User: The target is an anti-sigma factor antagonist from Streptomycetaceae, and the design is a 63-residue minibinder.

Target: MEMNDPANAAAMPAPDGPGAEFRRTDDGALVCSLAGELDLDGVLAVGPALEEAVRSGAPLMVVDLSRVGFCDSSGLNLLLRTRTDADSAGTALRLAGAPDQLLRLLEITGADRVFALEPTLEHALAAR

Starting design: SFPPFKQQSPEERKEVIRILKEEIRELIRRLEKRYGPLSEEEKERIFEADLALFKRILEYLSQ

Predicted structure:
């Protein structure tokens, strides 16, 4: 008898650790809710799932950042790559609830000009 | 509020870099508050890596 226990294959992140949850809305939008820090470790933890999600064919993807603590250059790079992938897939991309620290980085770098930024997830889903 | 990096004067570009360095120092302070003290060597490594990638991002967004 062969026993593979997938419960330990991808350890569940701590409540304040890096993690991603995905759901589809009734009208087909994909919501990705990120948590923890978007630094190198966070990027490694959530990046592959985010890359797969953006190519799923949804007309709209909203990345909910309201539970992200802070974001460094690695995290910003992941978000920019996600934007490039969304453009290639014909998926609209919106960022919701970015913390003030991230909004500041977006402003300093000029990345605020290339993202659709909404103050909350609800606004991002309503702005159609 | 900042114009694209390549459209900035040399003085404006220096100011953007200075502001980014201040933001990286704040990020390192946040890391220390959350995860405990970092050695000076580790802080320098994080600072230089983060600054280098931010500079690449600035260049990318200016294209």
């Amino acid at each position: 008898m062969e026993m593979n226990d997938p419960a330990n294959a991808a350890a569940m992140p701590a409540p304040d650790g890096p993690g991603a949850e995905f759901r589809r809305t009734d009208d087909g939008a994909l919501v990705c809710s990120l948590a923890g820090e978007l630094d190198l470790d966070g990027v490694l933890a959530v990046g592959p799932a985010l890359e797969e999600a953006v190519r799923s064919g949804a007309p709209l993807m909203v990345v909910d950042l309201s539970r992200v603590g802070f974001c460094d250059s690695s995290g910003l790079n992941l978000l920019l790559r996600t934007r490039t992938d969304a453009d290639s897939a014909g998926t609209a991309l919106r960022l919701a609830g970015a913390p003030d620290q991230l909004l500041r980085l977006l402003e300093i770098t000029g990345a605020d000009r290339v993202f659709a930024l909404e103050p909350t997830l609800e606004h991002a889903l309503a702005a159609r | 509020s900042f114009p694209p990096f390549k459209q900035q004067s040399p003085e404006e570009r220096k100011e953007v870099i200075r502001i980014l360095k201040e933001e990286i120092r704040e990020l390192i302070r946040r890391l220390e508050k959350r995860y405990g003290p970092l050695s000076e060597e580790e802080k320098e490594r994080i600072f230089e890596a983060d600054l280098a990638l931010f500079k690449r991002i600035l260049e990318y967004l200016s294209q």

How does the binder sit?

Model: Every structure and binding outcome here is computed, not measured. The binder lays two helices against the target. On helix 1, I19 and L20 touch target I108, E23 pairs with target R104, and L27, R30 and L31 gather around target F70, while R34 and Y35 reach target E37. Helix 2 runs from D50, beside target S73, to L61, beside target V114. The binder's opening loop lies near target E107, I108 and R113.

This design is the incumbent, and each mutant is built on and compared with whichever design holds that place.

User: What do P3R and D50K do together?

Model: Loop residue P3 grazes target R113. D50 hydrogen bonds to the side chain and backbone of target S73, close to the like charge of target D72. Predicted binding is greatly reduced, and the model cannot place the mutant reliably. Lysine might seem a better neighbor for an aspartate, but losing the serine bonds may outweigh that. Either mutation could be responsible.

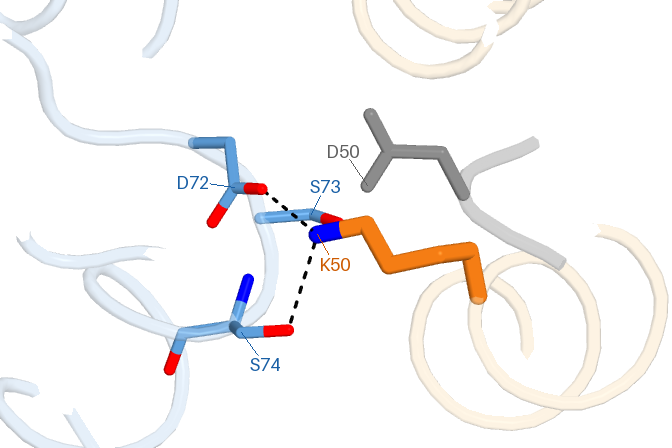
D50K beside target D72, S73 and S74, with the old side chain gray, the new one orange and target residues blue. Dashes in these pictures mark polar contacts in a single prediction; a bond that most other predictions lack is treated as absent in the text.

User: And R34Y?

Model: R34, on helix 1, forms a salt bridge with target E37. By the model, this mutant is far less likely to bind. No dependable pose emerges, plausibly because neutral tyrosine cannot replace the charge pairing at this acidic target loop.

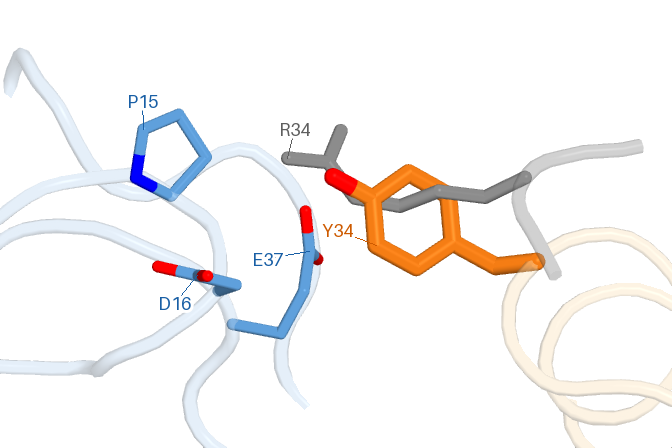
R34Y with target P15, D16 and E37.

User: What about L61I?

Model: L61 rests against target T109, A111 and V114. Predicted binding is reduced. Isoleucine keeps the first two contacts but trades target V114 for G110. It branches closer to the backbone than leucine, which may keep it from reaching the valine.

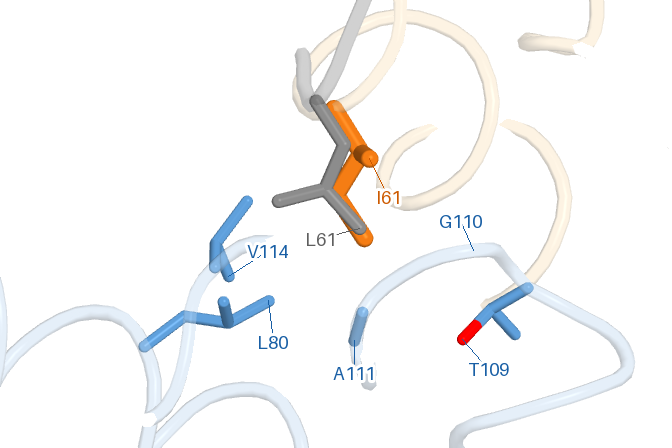
L61I among target T109, G110, A111 and V114.

User: How does L20W with F54S fare?

Model: L20 touches target I108, and F54, on helix 2, covers target S73, L105 and T109. The pair sharply reduces predicted binding. S54 only brushes target S73, while W20 reaches target S73, L76, L105 and T109, much of the phenylalanine's former patch. The binder shifts, and its L31, Y35 and D50 each lose a contact. Bulk supplied from the other helix seems a poor substitute, though the two effects cannot be separated.

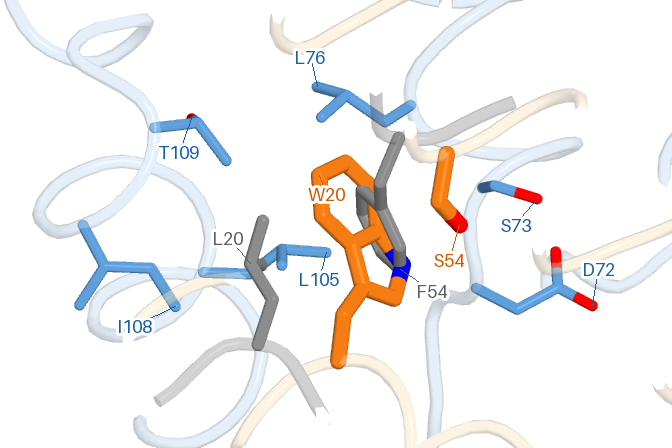
L20W and F54S with target S73, L76, L105, I108 and T109.

User: What if I19F accompanies D50K?

Model: I19 leans on target I108 from helix 1, and D50 bonds to target S73. Binding becomes much less likely in the model, which finds no convincing arrangement. Both mutants containing D50K fare badly, casting suspicion on the lysine, but neither tests it alone.

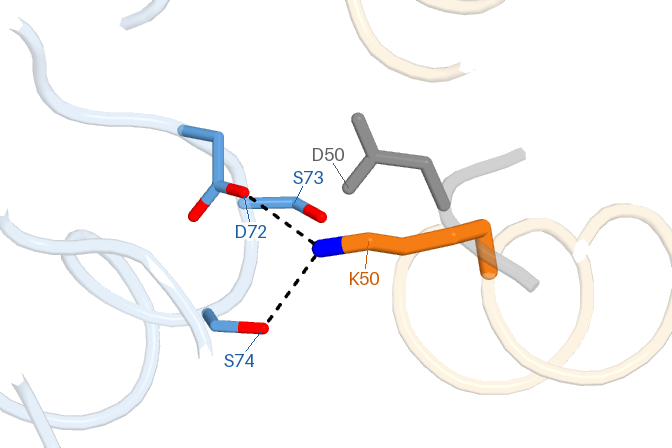
D50K near target D72, S73 and S74.

User: What happens with V16Y?

Model: V16, on helix 1, makes only glancing contact with target I108. Predicted binding falls steeply. There is no trustworthy pose to explain why, although a large ring may not fit where the small valine sits.

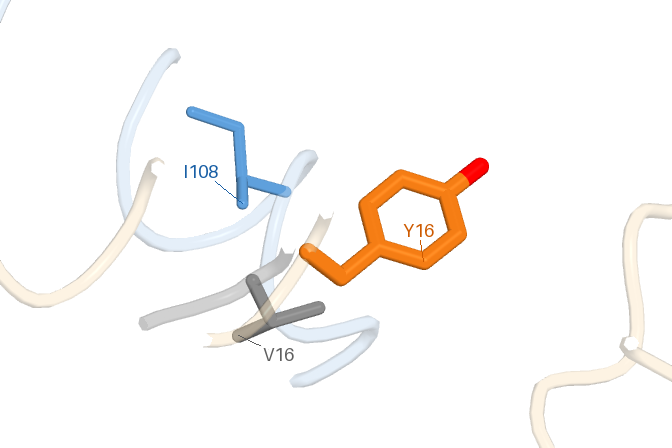
V16Y beside target I108.

User: And S1Y with P3W?

Model: In the opening loop, S1 touches target E107 and P3 skims target R113. The model makes this mutant far less likely to bind and leaves its placement uncertain. Two aromatic side chains might crowd the loop, or losing proline might loosen it.

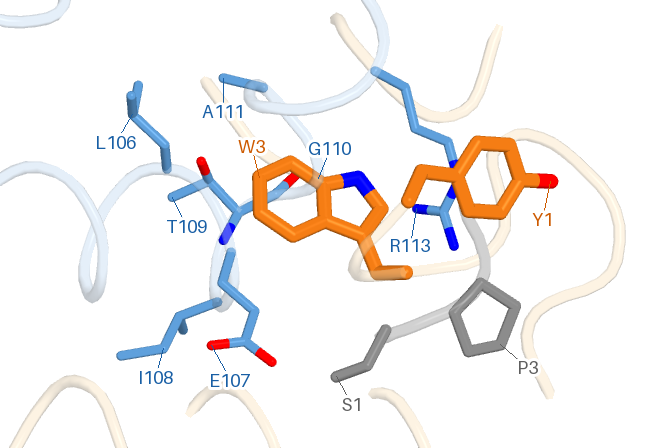
S1Y and P3W, overlaid on the incumbent's pose, near target E107, I108 and R113.

User: What does F2R do?

Model: F2, in the same loop, lies against target I108. Predicted binding is improved, and this mutant becomes the incumbent. R2 keeps that contact, forms a salt bridge with target E107 and hydrogen bonds to that residue's backbone. Its own backbone bonds to target R113. Arginine probably suits this spot because its long stem can pack while its tip pairs with the acid. That apparently outweighs two losses, the bond from binder Y35 to target E37 and the contact of binder F54 with target T109.

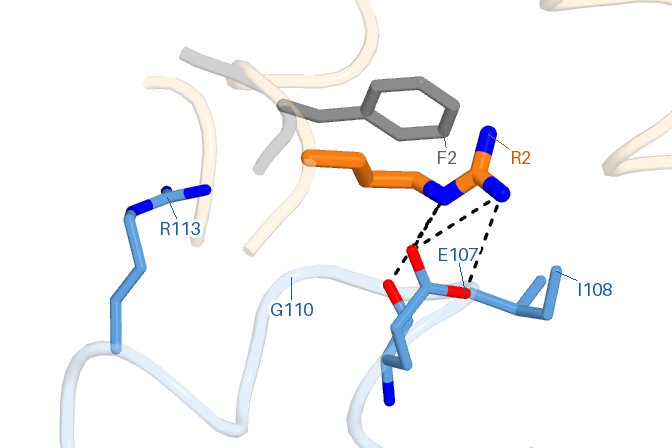
F2R with target E107, I108 and R113.

User: With R2 in place, what about F54Y?

Model: F54 now contacts target D72, S73 and L105. Predicted binding is greatly reduced, with no reliable pose. Tyrosine adds only a hydroxyl, so in this version of the binder that group may lack room or a hydrogen-bond partner.

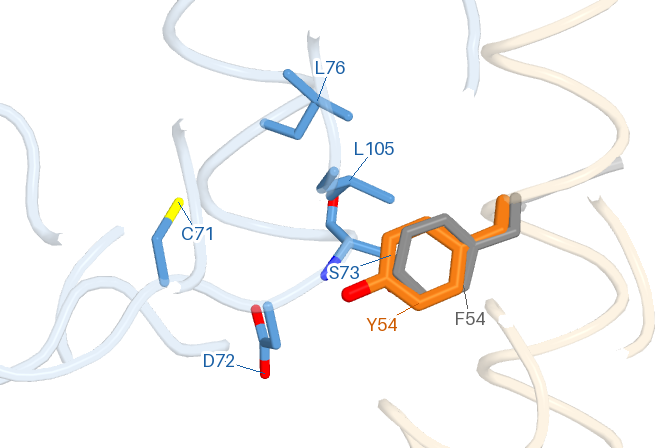
F54Y among target D72, S73, L76 and L105.

User: How about L20V with L53M?

Model: L20 touches target I108, and L53, on helix 2, sits against target S73 and N77. This mutant is more likely to bind, by the model, so both mutations join R2 in the incumbent. V20 has no lasting target contact, and M53 keeps leucine's partners. Elsewhere, binder R34 gains a salt bridge with target D41, and binder I57 reaches target S73. A smaller side chain and a more flexible one may let the helices settle better, but neither can take the credit alone.

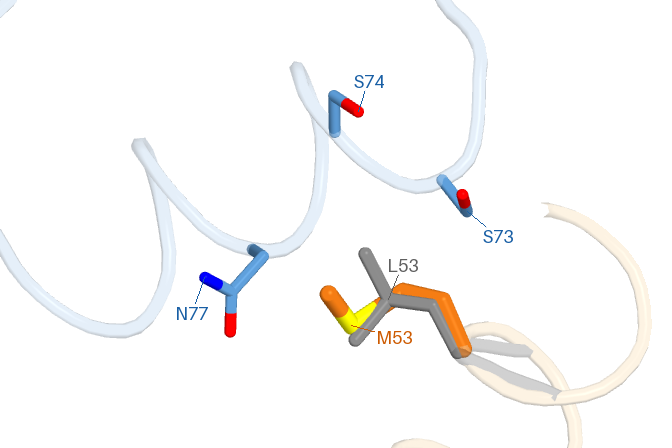
L53M beside target S73, S74 and N77.

User: What does R30M change?

Model: In the incumbent, R30 on helix 1 lies against target F70 and forms a salt bridge with target E37. The mutation reduces predicted binding. Methionine still touches the ring but cannot pair with the acid, and binder R34 loses its bridges to target D39 and D41. Some packing is gained elsewhere, yet the charge network appears to matter more.

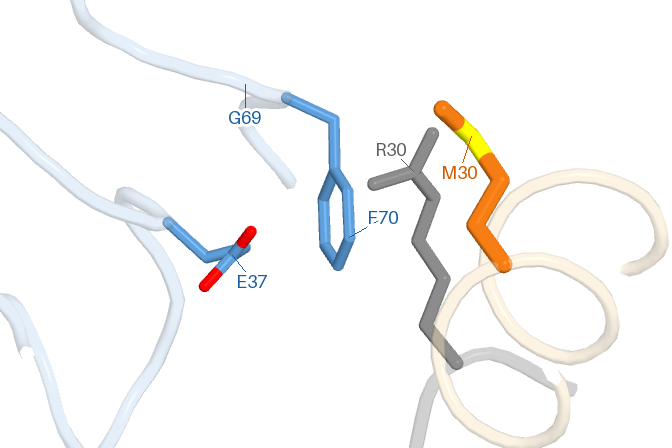
R30M with target E37, G69 and F70.

User: And R2E together with R30K?

Model: R2 pairs with target E107, and R30 with target E37. Predicted binding drops heavily, and the model settles on no clear complex. Glutamate at position 2 would face a like charge, a plausible cause. Lysine keeps the charge at position 30 with less reach, and its own effect is unknown.

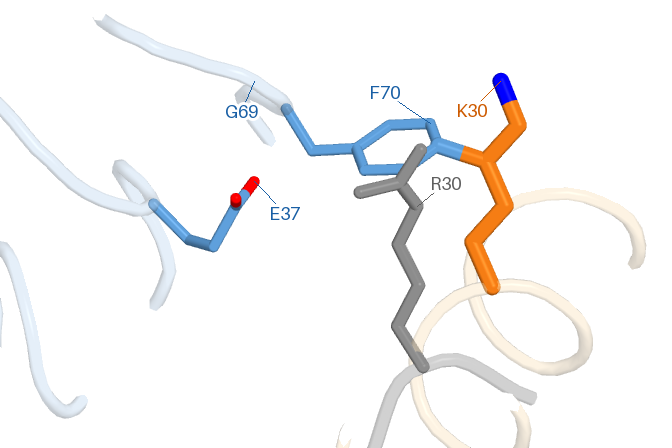
R30K near target E37, G69 and F70.

User: What about E23S with R30Y?

Model: E23, on helix 1, now hydrogen bonds to target Q101, while R30 engages target E37 and F70. The mutant is computed to be much less likely to bind, and its pose is doubtful. Serine may be too short to keep the hydrogen bond, and tyrosine lacks the charge for the salt bridge. Either loss could contribute.

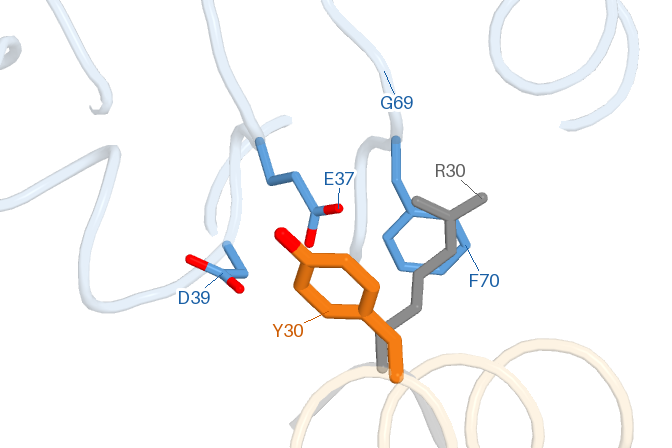
R30Y, overlaid on the incumbent's pose, with target E37, D39 and F70.

User: How do L58K and L61N fare?

Model: Both helix 2 leucines touch target T109, and L61 also meets target A111 and V114. Predicted binding is strongly reduced. No contacts can be read with confidence, but a charged side chain and a polar one probably suit this largely nonpolar patch poorly.

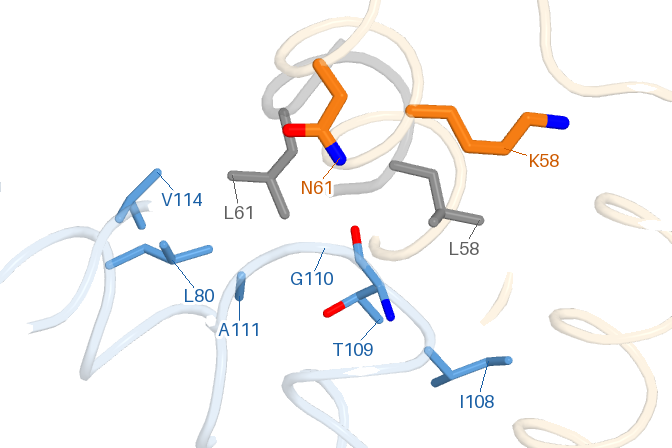
L58K and L61N, overlaid on the incumbent's pose, near target T109, A111 and V114.

User: What happens with M53Q?

Model: M53 rests on target S73 and N77. Predicted binding is essentially unchanged, so the incumbent keeps methionine. Glutamine hydrogen bonds to target S73 and S74 but gives up the contact with target N77, seemingly an even trade.

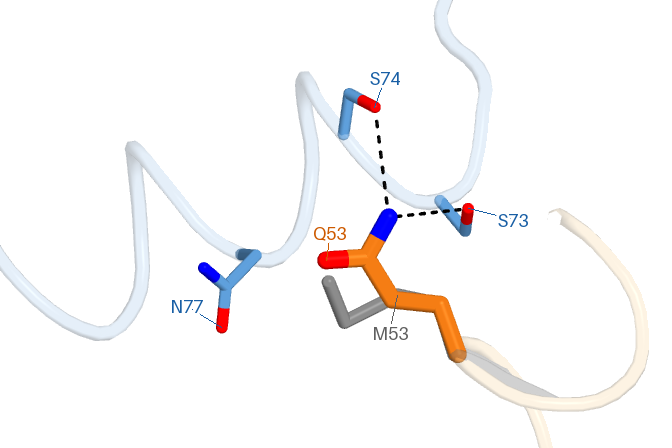
M53Q beside target S73, S74 and N77.

User: And R13Q with F54Y?

Model: R13, on helix 1, has no consistent contact with the target, while F54 touches target D72, S73, L105 and T109. Predicted binding is improved, making this mutant the incumbent. Q13 likewise has no stable partner on the target. Y54 hydrogen bonds to the backbone of target S73 while resting on that residue and target L105, and binder L27 gains contact with target D39.

F54Y alone sharply reduces predicted binding in the earlier background, so its surroundings evidently matter. The smaller V20 might leave room for the hydroxyl, but M53 or Q13 could also be responsible, and the gain cannot be assigned to tyrosine alone.

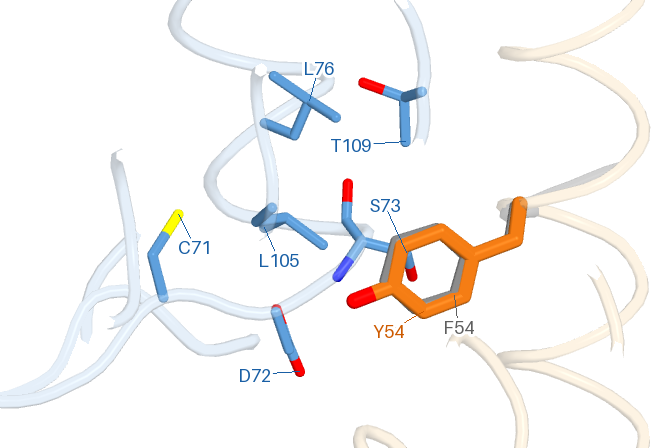
F54Y with target D72, S73, L105 and T109.

User: Which design ranks best overall?

Model: The one carrying F2R, R13Q, L20V, L53M and F54Y, whose predicted binding is greatly improved over the start and whose interface is modelled with confidence.

Its sequence: SRPPFKQQSPEEQKEVIRIVKEEIRELIRRLEKRYGPLSEEEKERIFEADLAMYKRILEYLSQ

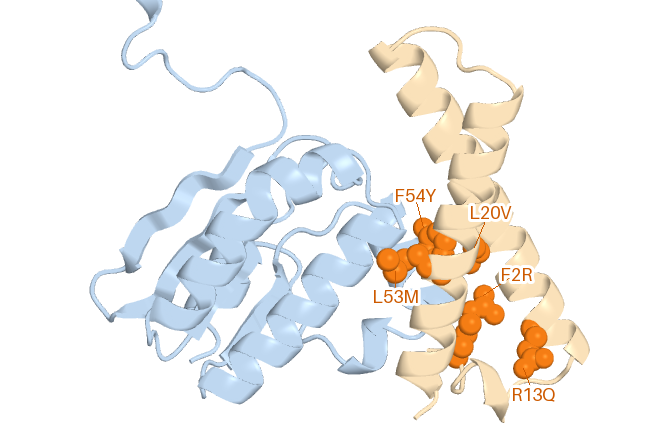
The whole complex, with the target pale blue, the binder pale orange and side chains that differ from the start as orange spheres.

User: What does this target want from a binder?

Model: The predictions favor arginines facing its acids: binder R2 at target E107, R30 at target E37, and R34 at target E37, D39 and D41. Binder E22 and E23 complement target R104, though neither is tested alone.

They also favor nonpolar packing, with binder I19 on target I108, L27 on target F70, I57 on target L76 and L80, and leucines at 58 and 61 around target T109. Near target S73, the preferred binder has aspartate at 50, methionine or glutamine at 53, and an aromatic ring at 54, with tyrosine favored only in the design that also has Q13, V20 and M53.

The model disfavors replacing binder R30 or R34 with the neutral residues tried, tyrosine at 16 and isoleucine at 61. With less certainty, because the evidence comes from paired mutations, it also disfavors an acid at 2, lysine at 50, serine at 23 or 54, polar residues at 58 and 61, and bulky rings at 1, 3, 19 and 20.